The target is an acetyltransferase-like protein from Shewanella.

Target sequence: MLTESSCDLSPHPVLTLRVIQQNEKQTMTQETILHQADQQRFVLSIAGHDAVLEYQRQGDKVDFVRTFVPDPLRGQGVAGRLVRHGLEWAKSQQLAISASCWYVQKFL

Starting nanobody (both chains are numbered sequentially): QVQLQESGGGSVQAGGSLTLSCAASGYTESILTMGWFRQAPGKENEGVAAIAVIIGRTTYADSVKGRFTISRDNAKDTVYLRMNSLKPEDTAIYYCASEEDLDDPGGTGRYWGQGTQVTVSS

Predicted starting complex, target first:
Amino acid sequence: MLTESSCDLSPHPVLTLRVIQQNEKQTMTQETILHQADQQRFVLSIAGHDAVLEYQRQGDKVDFVRTFVPDPLRGQGVAGRLVRHGLEWAKSQQLAISASCWYVQKFL
Amino acid sequence: QVQLQESGGGSVQAGGSLTLSCAASGYTESILTMGWFRQAPGKENEGVAAIAVIIGRTTYADSVKGRFTISRDNAKDTVYLRMNSLKPEDTAIYYCASEEDLDDPGGTGRYWGQGTQVTVSS
Repeated sequence: MLTESSCDLSPHPVLTLRVIQQNEKQTMTQETILHQADQQRFVLSIAGHDAVLEYQRQGDKVDFVRTFVPDPLRGQGVAGRLVRHGLEWAKSQQLAISASCWYVQKFL
Repeated sequence: QVQLQESGGGSVQAGGSLTLSCAASGYTESILTMGWFRQAPGKENEGVAAIAVIIGRTTYADSVKGRFTISRDNAKDTVYLRMNSLKPEDTAIYYCASEEDLDDPGGTGRYWGQGTQVTVSS
């Protein structure tokens, strides 16, 4: 429906998943999620690639509108980390939360 | 993968109370929702209560609103179902369930505990 086009995550991206496994089983570490409030987004950068969670805030309401994870970062839990971080932030700010992004909607 | 372990079931008289617990273990970071379902003899499985683990939103079946309370201990990956004013109609096997983000857009998995019996006698 219209809801699925509001989130920039592909339902069938298979190629990225194959690449992941192999080498450094554990290096996947805690790159820090940056909150760029002036751009209304959260960004996680790993190895030169940026994943983002975008929102639109109006007063005490926030709508999470887009989750994007570039292909090299797929299959590593990056989207989930971004969304959990953004929702914890919105909860700490006592905002009324909604989500146009279908991926974020799964957490609500 | 997540494993769920229920406890706290038993027998009580009508009007009594019980608290069920469900401890999650394994890869619990993927959990979106935890909750309880029940199946009474001769009836279909029904949802009882659920909690969205990040934002804390709770939902309840109409038949239990006002009597049951779901809560979560964030530090222990454990949810509780406090059941008050129990009725014989609440007699059922209660199952803990979780919904999981499968780390692929569009994928959600569900896991079940083994169930715990609650019996409410008149």

Every structure and binding outcome here is computed rather than measured.

## Step 1

Q: The starting nanobody is the first template. Its Ser30 grazes target Arg84, Leu32 rests against target Lys106 and Phe107, and Asp101 hydrogen-bonds to target Tyr103 and salt-bridges Lys106. What is the predicted net effect of S30R, L32Y and D101N?

A: A large loss, with no reliable pose. Neutralizing Asp101 removes the charge that pairs with target Lys106, one plausible cause among three substitutions.

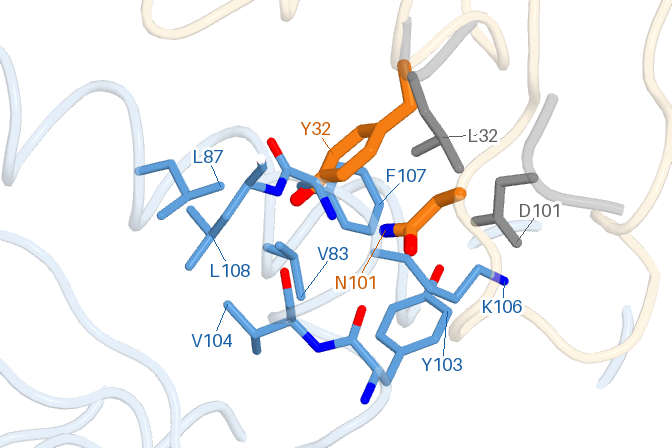
L32Y and D101N overlaid on the template's pose near target Tyr103, Lys106 and Phe107, with old side chains gray, new ones orange and target residues blue. Throughout, dashed lines are the polar contacts of just the one model drawn; the text follows the consensus of the predictions, so the two can differ.

## Step 2

Q: Binder Leu32 touches target Lys106 and Phe107, while Asp103 hydrogen-bonds to the backbone of target Gln76 and Gly77. Can the L32D, D103G variant out-bind the template?

A: No, it is predicted to fall far short and cannot be placed confidently. Aspartate probably suits the aromatic neighbor poorly, and glycine has no side chain to bond with.

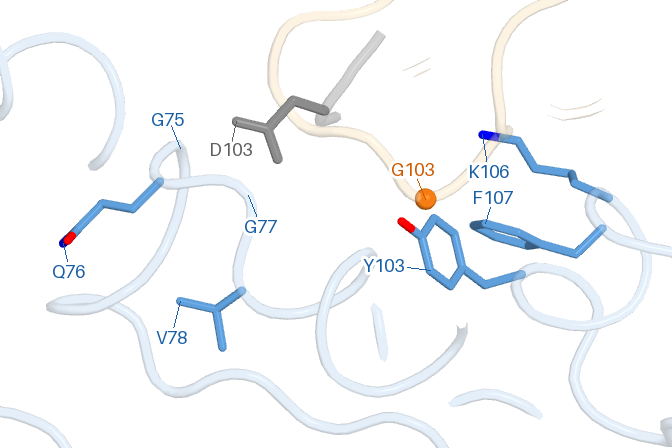
D103G overlaid on the template's pose near target Gln76 and Gly77.

## Step 3

Q: Binder Ile55 contacts target Leu87 and Leu108, Gly106 skims target Trp102 and Lys106, and Gly107's backbone bonds to Lys106. Do I55L, G106S and G107R help, hurt or neither?

A: They are predicted to be neutral, so the template stays. Leu55 meets target Leu87, Lys91 and Ile97, Ser106 makes little contact, and Arg107 keeps the backbone bond. Contacts seem mostly to be exchanged.

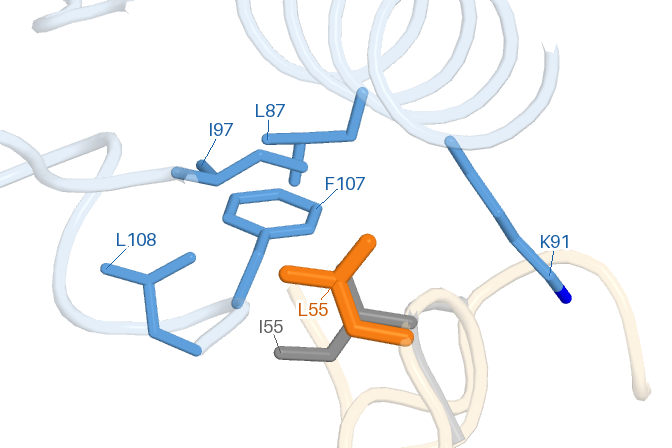
I55L among target Leu87, Lys91, Ile97 and Leu108.

## Step 4

Q: Binder Glu29's backbone bonds to target Arg84, Ile55 touches target Leu87 and Leu108, and Pro105 lies against target Ser10 and Trp102. Do E29Y, I55L and P105Y cost any binding?

A: No, predicted binding improves, and all three enter the template. Tyr29 keeps the bond and adds packing against target Arg84, Leu55 meets target Lys91 and Ile97, and Tyr105 covers target Pro11, His12, Pro13 and Leu15. The rings' broader surfaces may explain the gain, though no substitution is isolated.

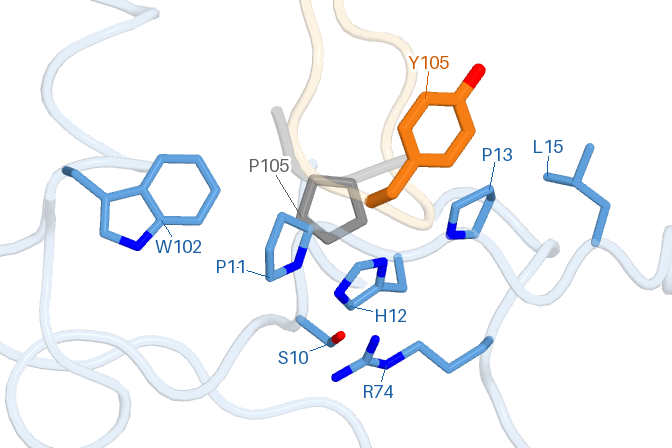
P105Y beside target Pro11, His12, Pro13 and Leu15.

## Step 5

Q: Binder Tyr29 leans on target Arg84, Ser30 brushes it, and Leu55 contacts target Lys91 and Ile97. True or false: Y29F, S30K and L55I would outperform the template?

A: False, the variant is predicted to underperform. Phe29 contacts target Arg81 and Arg84, Lys30's backbone bonds to Arg84, and Ile55 returns to target Leu87 and Leu108. Binder Arg57 loses its bond to target Ile97's backbone. A lysine near two arginines may be unfavorable.

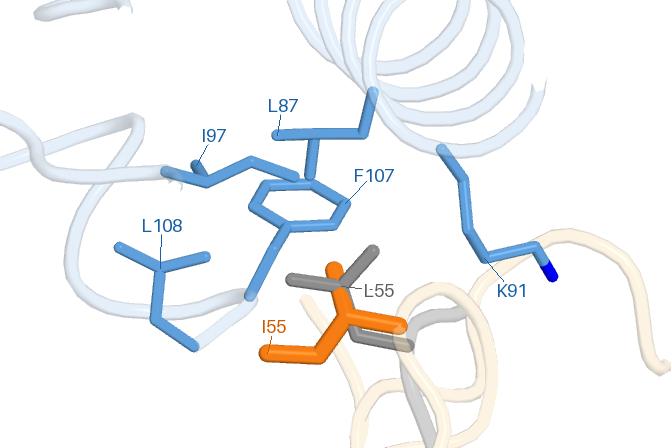
L55I among target Leu87, Lys91, Ile97 and Leu108.

## Step 6

Q: Binder Tyr29 and Ser30 face target Arg84, and Ala52 only grazes target Phe107 and Leu108. What is the net effect of Y29F, S30D and A52W?

A: No net change is predicted, and none is kept. Phe29 again reaches target Arg81, Asp30's backbone bonds to Arg84, and Trp52 lies against target Phe107 and Leu108. Contacts lost by binder Ile54, Arg57 and Asp103 may offset these additions.

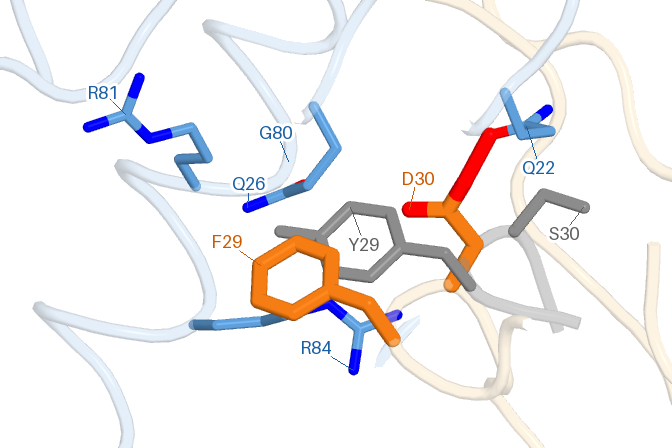
Y29F and S30D near target Arg81 and Arg84.

## Step 7

Q: Binder Ala52 skims target Phe107 and Leu108, Ile54 nestles against target Arg84, Leu87 and Glu88, and Gly106's backbone bonds to target Lys106. Can A52Y, I54W and G106M out-bind the template?

A: No, the modelled variant falls short. Tyr52 touches target Leu108, Trp54 trades Leu87 and Glu88 for Phe107, and Met106 gives up the bond while reaching target Ile20. Together, the bulky side chains probably disturb the fit.

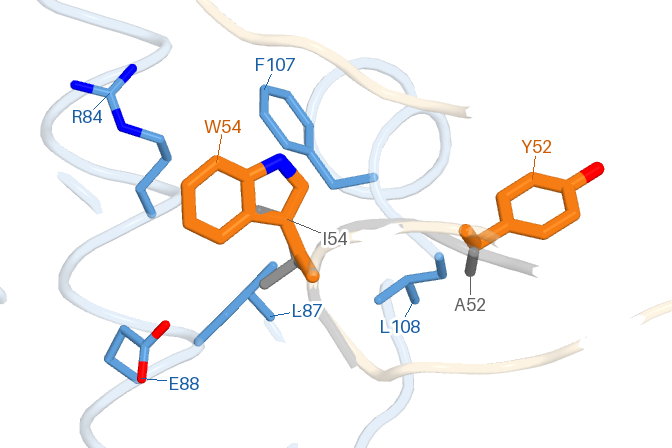
I54W and A52Y near target Arg84, Leu87, Phe107 and Leu108.

## Step 8

Q: Binder Leu55 contacts target Lys91 and Ile97, and Tyr105 covers the target's Pro11 to Leu15 stretch. How do L55P and Y105G rate?

A: They hurt badly in the prediction, leaving no dependable pose. Both shrink a packing surface, and proline may also distort CDR2.

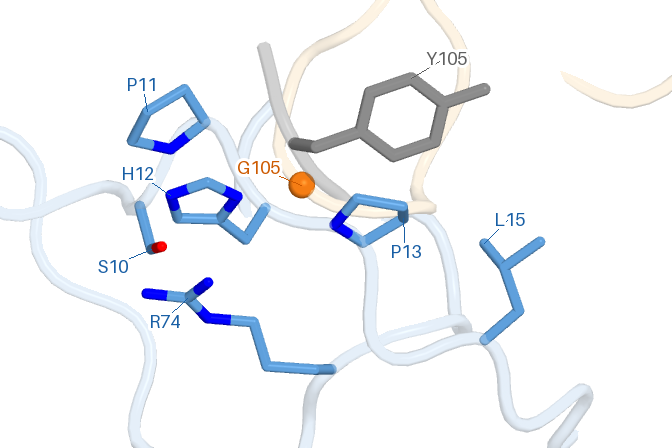
Y105G overlaid on the template's pose near target Pro11, His12 and Pro13.

## Step 9

Q: Binder Leu102 brushes target Lys106, and Asp103 hydrogen-bonds to target Tyr103 and the Gly77 backbone. Do L102Y and D103G cost anything?

A: Yes, predicted binding drops. Tyr102 finds no lasting partner, and Gly103 only skims target Leu9 and Tyr103. The missing aspartate bonds are the likely reason.

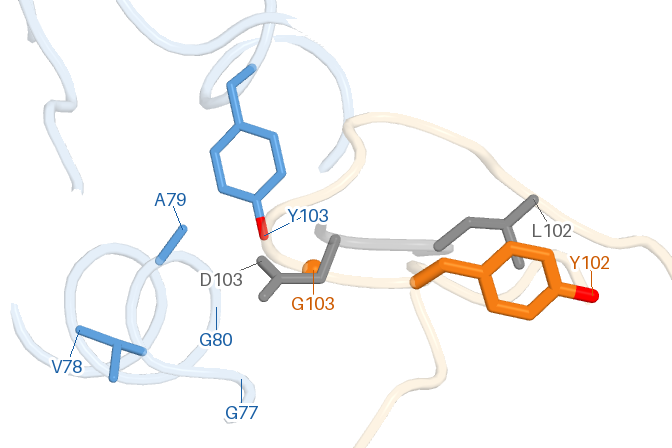
D103G and L102Y near target Gly77 and Tyr103.

## Step 10

Q: Binder Tyr29 leans on target Arg84, Asp104 bonds to target Gly75's backbone, and Tyr105 covers the target's Pro11 to Leu15 stretch. True or false: Y29H, D104N and Y105L would outperform the template?

A: False, predicted binding is far weaker. His29 retains only its backbone bond, Asn104 hardly reaches target Gly75, and Leu105 touches just target Pro13. Three thinned contacts probably add up.

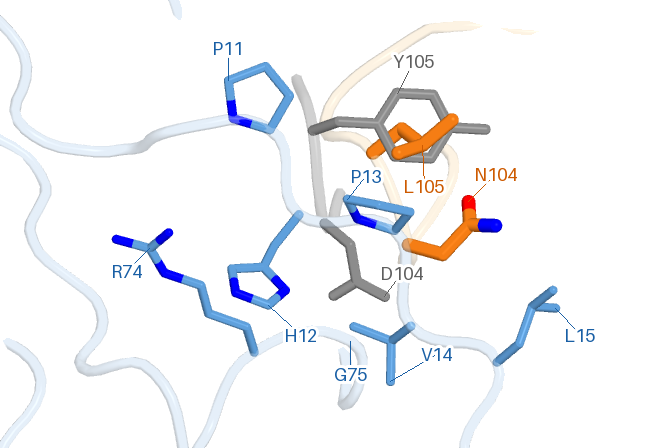
D104N and Y105L near target Pro13, Arg74 and Gly75.

## Step 11

Q: Binder Ala52 grazes target Phe107 and Leu108, Asp104 bonds to target Gly75, and Gly107's backbone bonds to target Lys106. What is the net effect of A52P, D104L and G107E?

A: A large predicted loss, with no trustworthy pose. Leucine's side chain cannot hydrogen-bond as aspartate's does, and proline may strain CDR2.

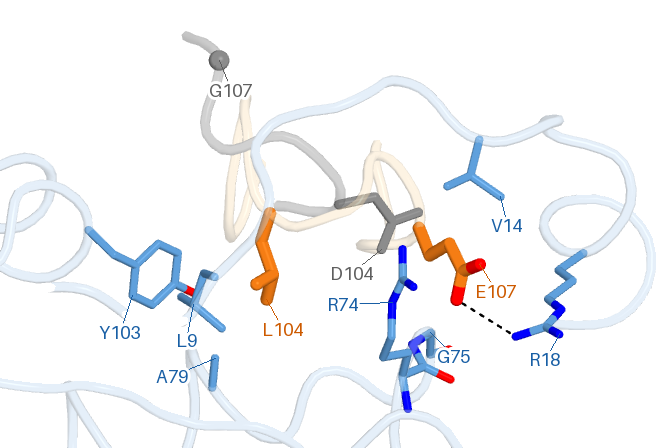
D104L and G107E near target Arg74, Gly75 and Tyr103.

## Step 12

Q: Binder Leu32 rests against target Lys106 and Phe107, and Ala52 skims target Phe107 and Leu108. Can L32F and A52S out-bind the template?

A: Yes, by prediction, and both join the template. Phe32 keeps the same partners and Ser52 remains a light contact. Binder Leu55, Asp101 and Asp104 gain packing, while Asp103 leaves target Gly77. A phenyl ring may fit better against the lysine's aliphatic stem and the neighboring ring, though serine could contribute.

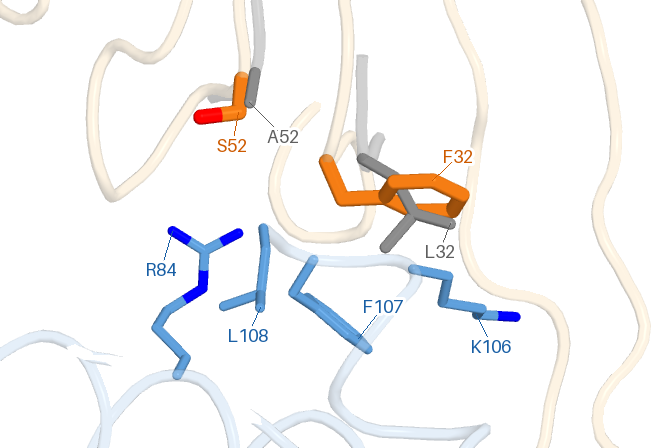
L32F and A52S near target Lys106, Phe107 and Leu108.

## Step 13

Q: Binder Ser52 grazes target Phe107 and Leu108, Ile54 contacts target Arg84, Leu87 and Glu88 and bonds to Lys91, and Gly107 bonds to target Lys106. How do S52R, I54V and G107L rate?

A: They hurt predicted binding greatly, and the pose shifts. Arg52 bonds to target Leu108's backbone, but Val54 loses Glu88 and Lys91, and Leu107 loses Lys106. The shift also brings binder Arg72 near target Arg84, where like charges may repel.

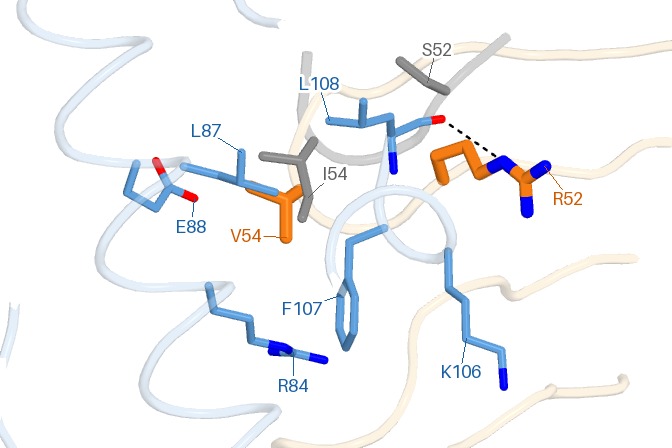
I54V and S52R near target Arg84, Leu87, Glu88 and Leu108.

## Step 14

Q: Binder Tyr29 and Ile54 flank target Arg84, with Ile54 also on Leu87 and Glu88, while Asp104 bonds to the backbone of target Gly75 and Ala79. Do Y29W, I54E and D104V cost anything?

A: Yes, the predicted loss is large, and no convincing pose emerges. Valine lacks aspartate's hydrogen-bond acceptors, and Glu54 would probably be unwelcome beside target Leu87 and Glu88.

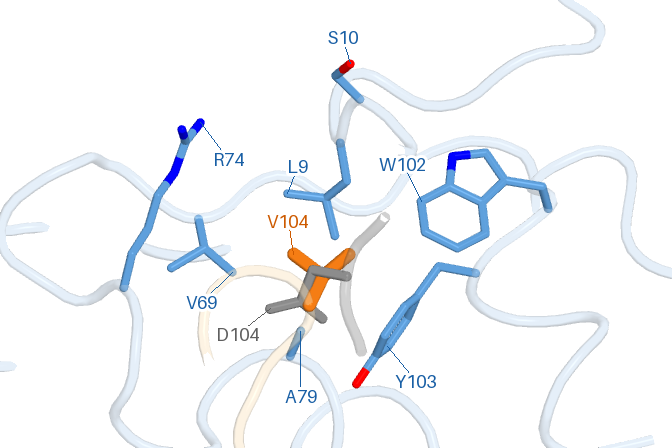
D104V near target Val69, Arg74 and Ala79.

## Step 15

Q: Binder Phe32 lies against target Lys106 and Phe107, while Gly107 and Thr108 hydrogen-bond to that lysine. True or false: F32K, G107T and T108E would outperform the template?

A: False, the variant is predicted to do far worse, with its placement uncertain. All three disturb the surroundings of target Lys106, and Lys32 may repel it.

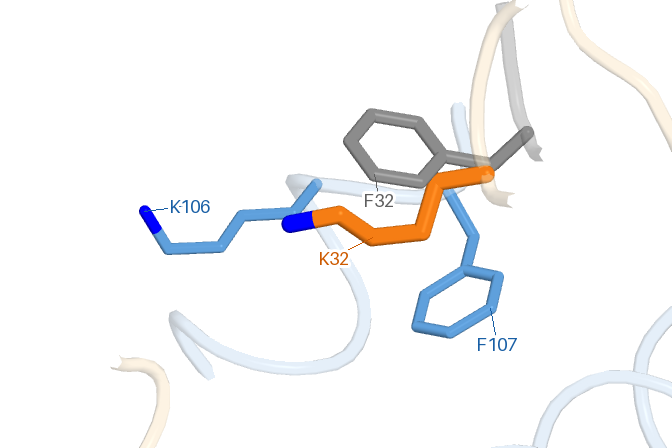
F32K beside target Lys106 and Phe107.

## Step 16

Q: Binder Glu99 and Gly109 have no stable target contacts, while Asp104 touches target Val69, Arg74 and Ala79 and bonds to the Gly75 and Ala79 backbone. What is the net effect of E99D, D104E and G109Q?

A: A predicted gain, and all three are carried forward. Glu104 bonds to the backbone of target Gly75, Gly77, Val78 and Ala79. Its longer side chain probably reaches the free amide groups where this loop enters a helix, a natural site for a negative charge. Asp99 and Gln109 still lack steady contacts, although indirect effects remain possible.

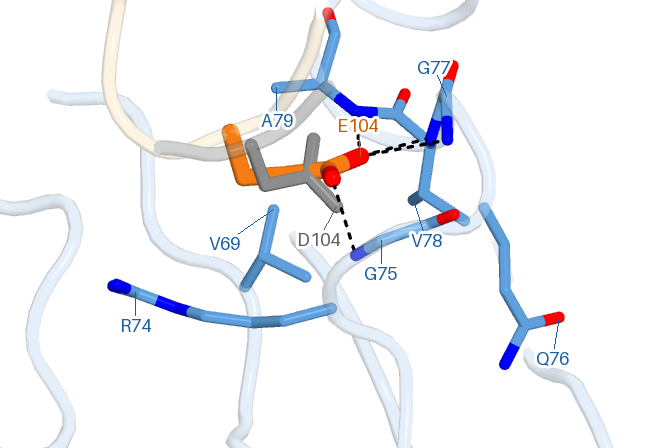
D104E beside target Gly75, Gly77, Val78 and Ala79.

## Step 17

Q: Binder Tyr29 leans on target Arg84, Arg57 bonds to target Ile97's backbone, and Tyr105 now rests on target Arg74. Can Y29I, R57H and Y105F out-bind the template?

A: No, it is predicted to fall short. Ile29 makes only a backbone bond to target Arg84, His57 just brushes target Leu108, and Phe105 contacts target Arg74 and Gly75. Binder Glu104 also loses most of its backbone bonds, which may contribute.

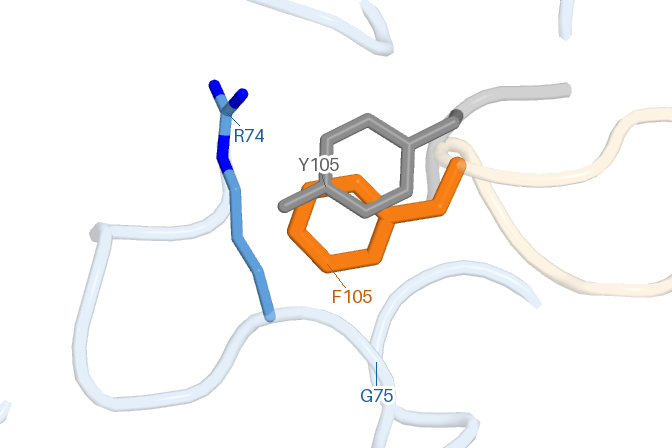
Y105F beside target Arg74 and Gly75.

## Step 18

Q: Binder Asp101 bonds to target Tyr103 and salt-bridges Lys106, and Glu104 grips the target backbone from Gly75 to Ala79. How do D101Y and E104T rate?

A: They hurt severely in the prediction, and no reliable pose remains. Removing both carboxylates likely undoes two polar anchors at once.

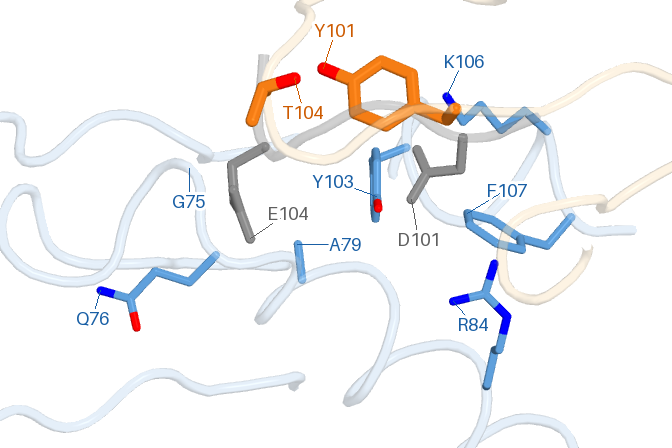
E104T and D101Y overlaid on the template's pose near target Gly75, Ala79, Tyr103 and Lys106.

## The resulting design

The best design is the step 16 template, carrying E29Y, L32F, A52S, I55L, E99D, D104E, P105Y and G109Q. It is predicted to bind far better than the start, with a confidently modelled interface.

Final sequence: QVQLQESGGGSVQAGGSLTLSCAASGYTYSIFTMGWFRQAPGKENEGVAAISVILGRTTYADSVKGRFTISRDNAKDTVYLRMNSLKPEDTAIYYCASDEDLDEYGGTQRYWGQGTQVTVSS

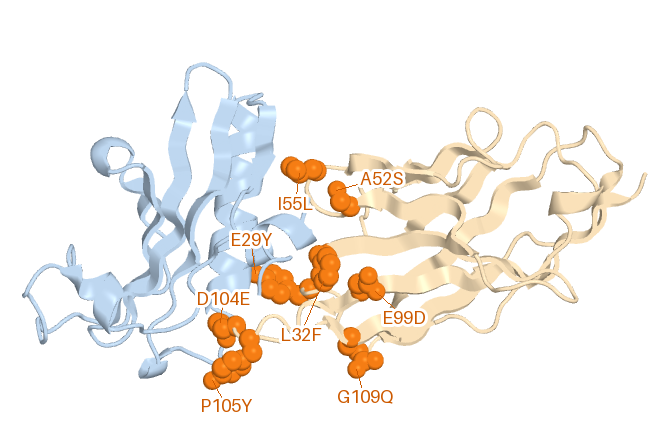
The final complex, with the target pale blue, the binder pale orange and side chains that differ from the start as orange spheres.

## What this target wants

The predictions favor two acidic anchors in CDR3: Asp101 for target Tyr103 and Lys106, and Glu104 for the target backbone from Gly75 to Ala79. Binder Gly106, Gly107 and Thr108 add hydrogen bonds to target Lys106.

They also favor aromatic rings against long basic side chains: Tyr29 on target Arg84, Phe32 on target Lys106 and Phe107, and Tyr105 on target Arg74. In CDR2, the preferred arrangement has a small Ser52 by target Leu108, aliphatic Ile54 by target Leu87, aliphatic Leu55 by target Ile97, and Arg57 reaching that isoleucine's backbone.

Since substitutions always come in groups, individual roles remain inferences. On that basis, the predictions argue against neutralizing binder positions 101 or 104, charging 32 or 54, shrinking 105, or putting proline in CDR2.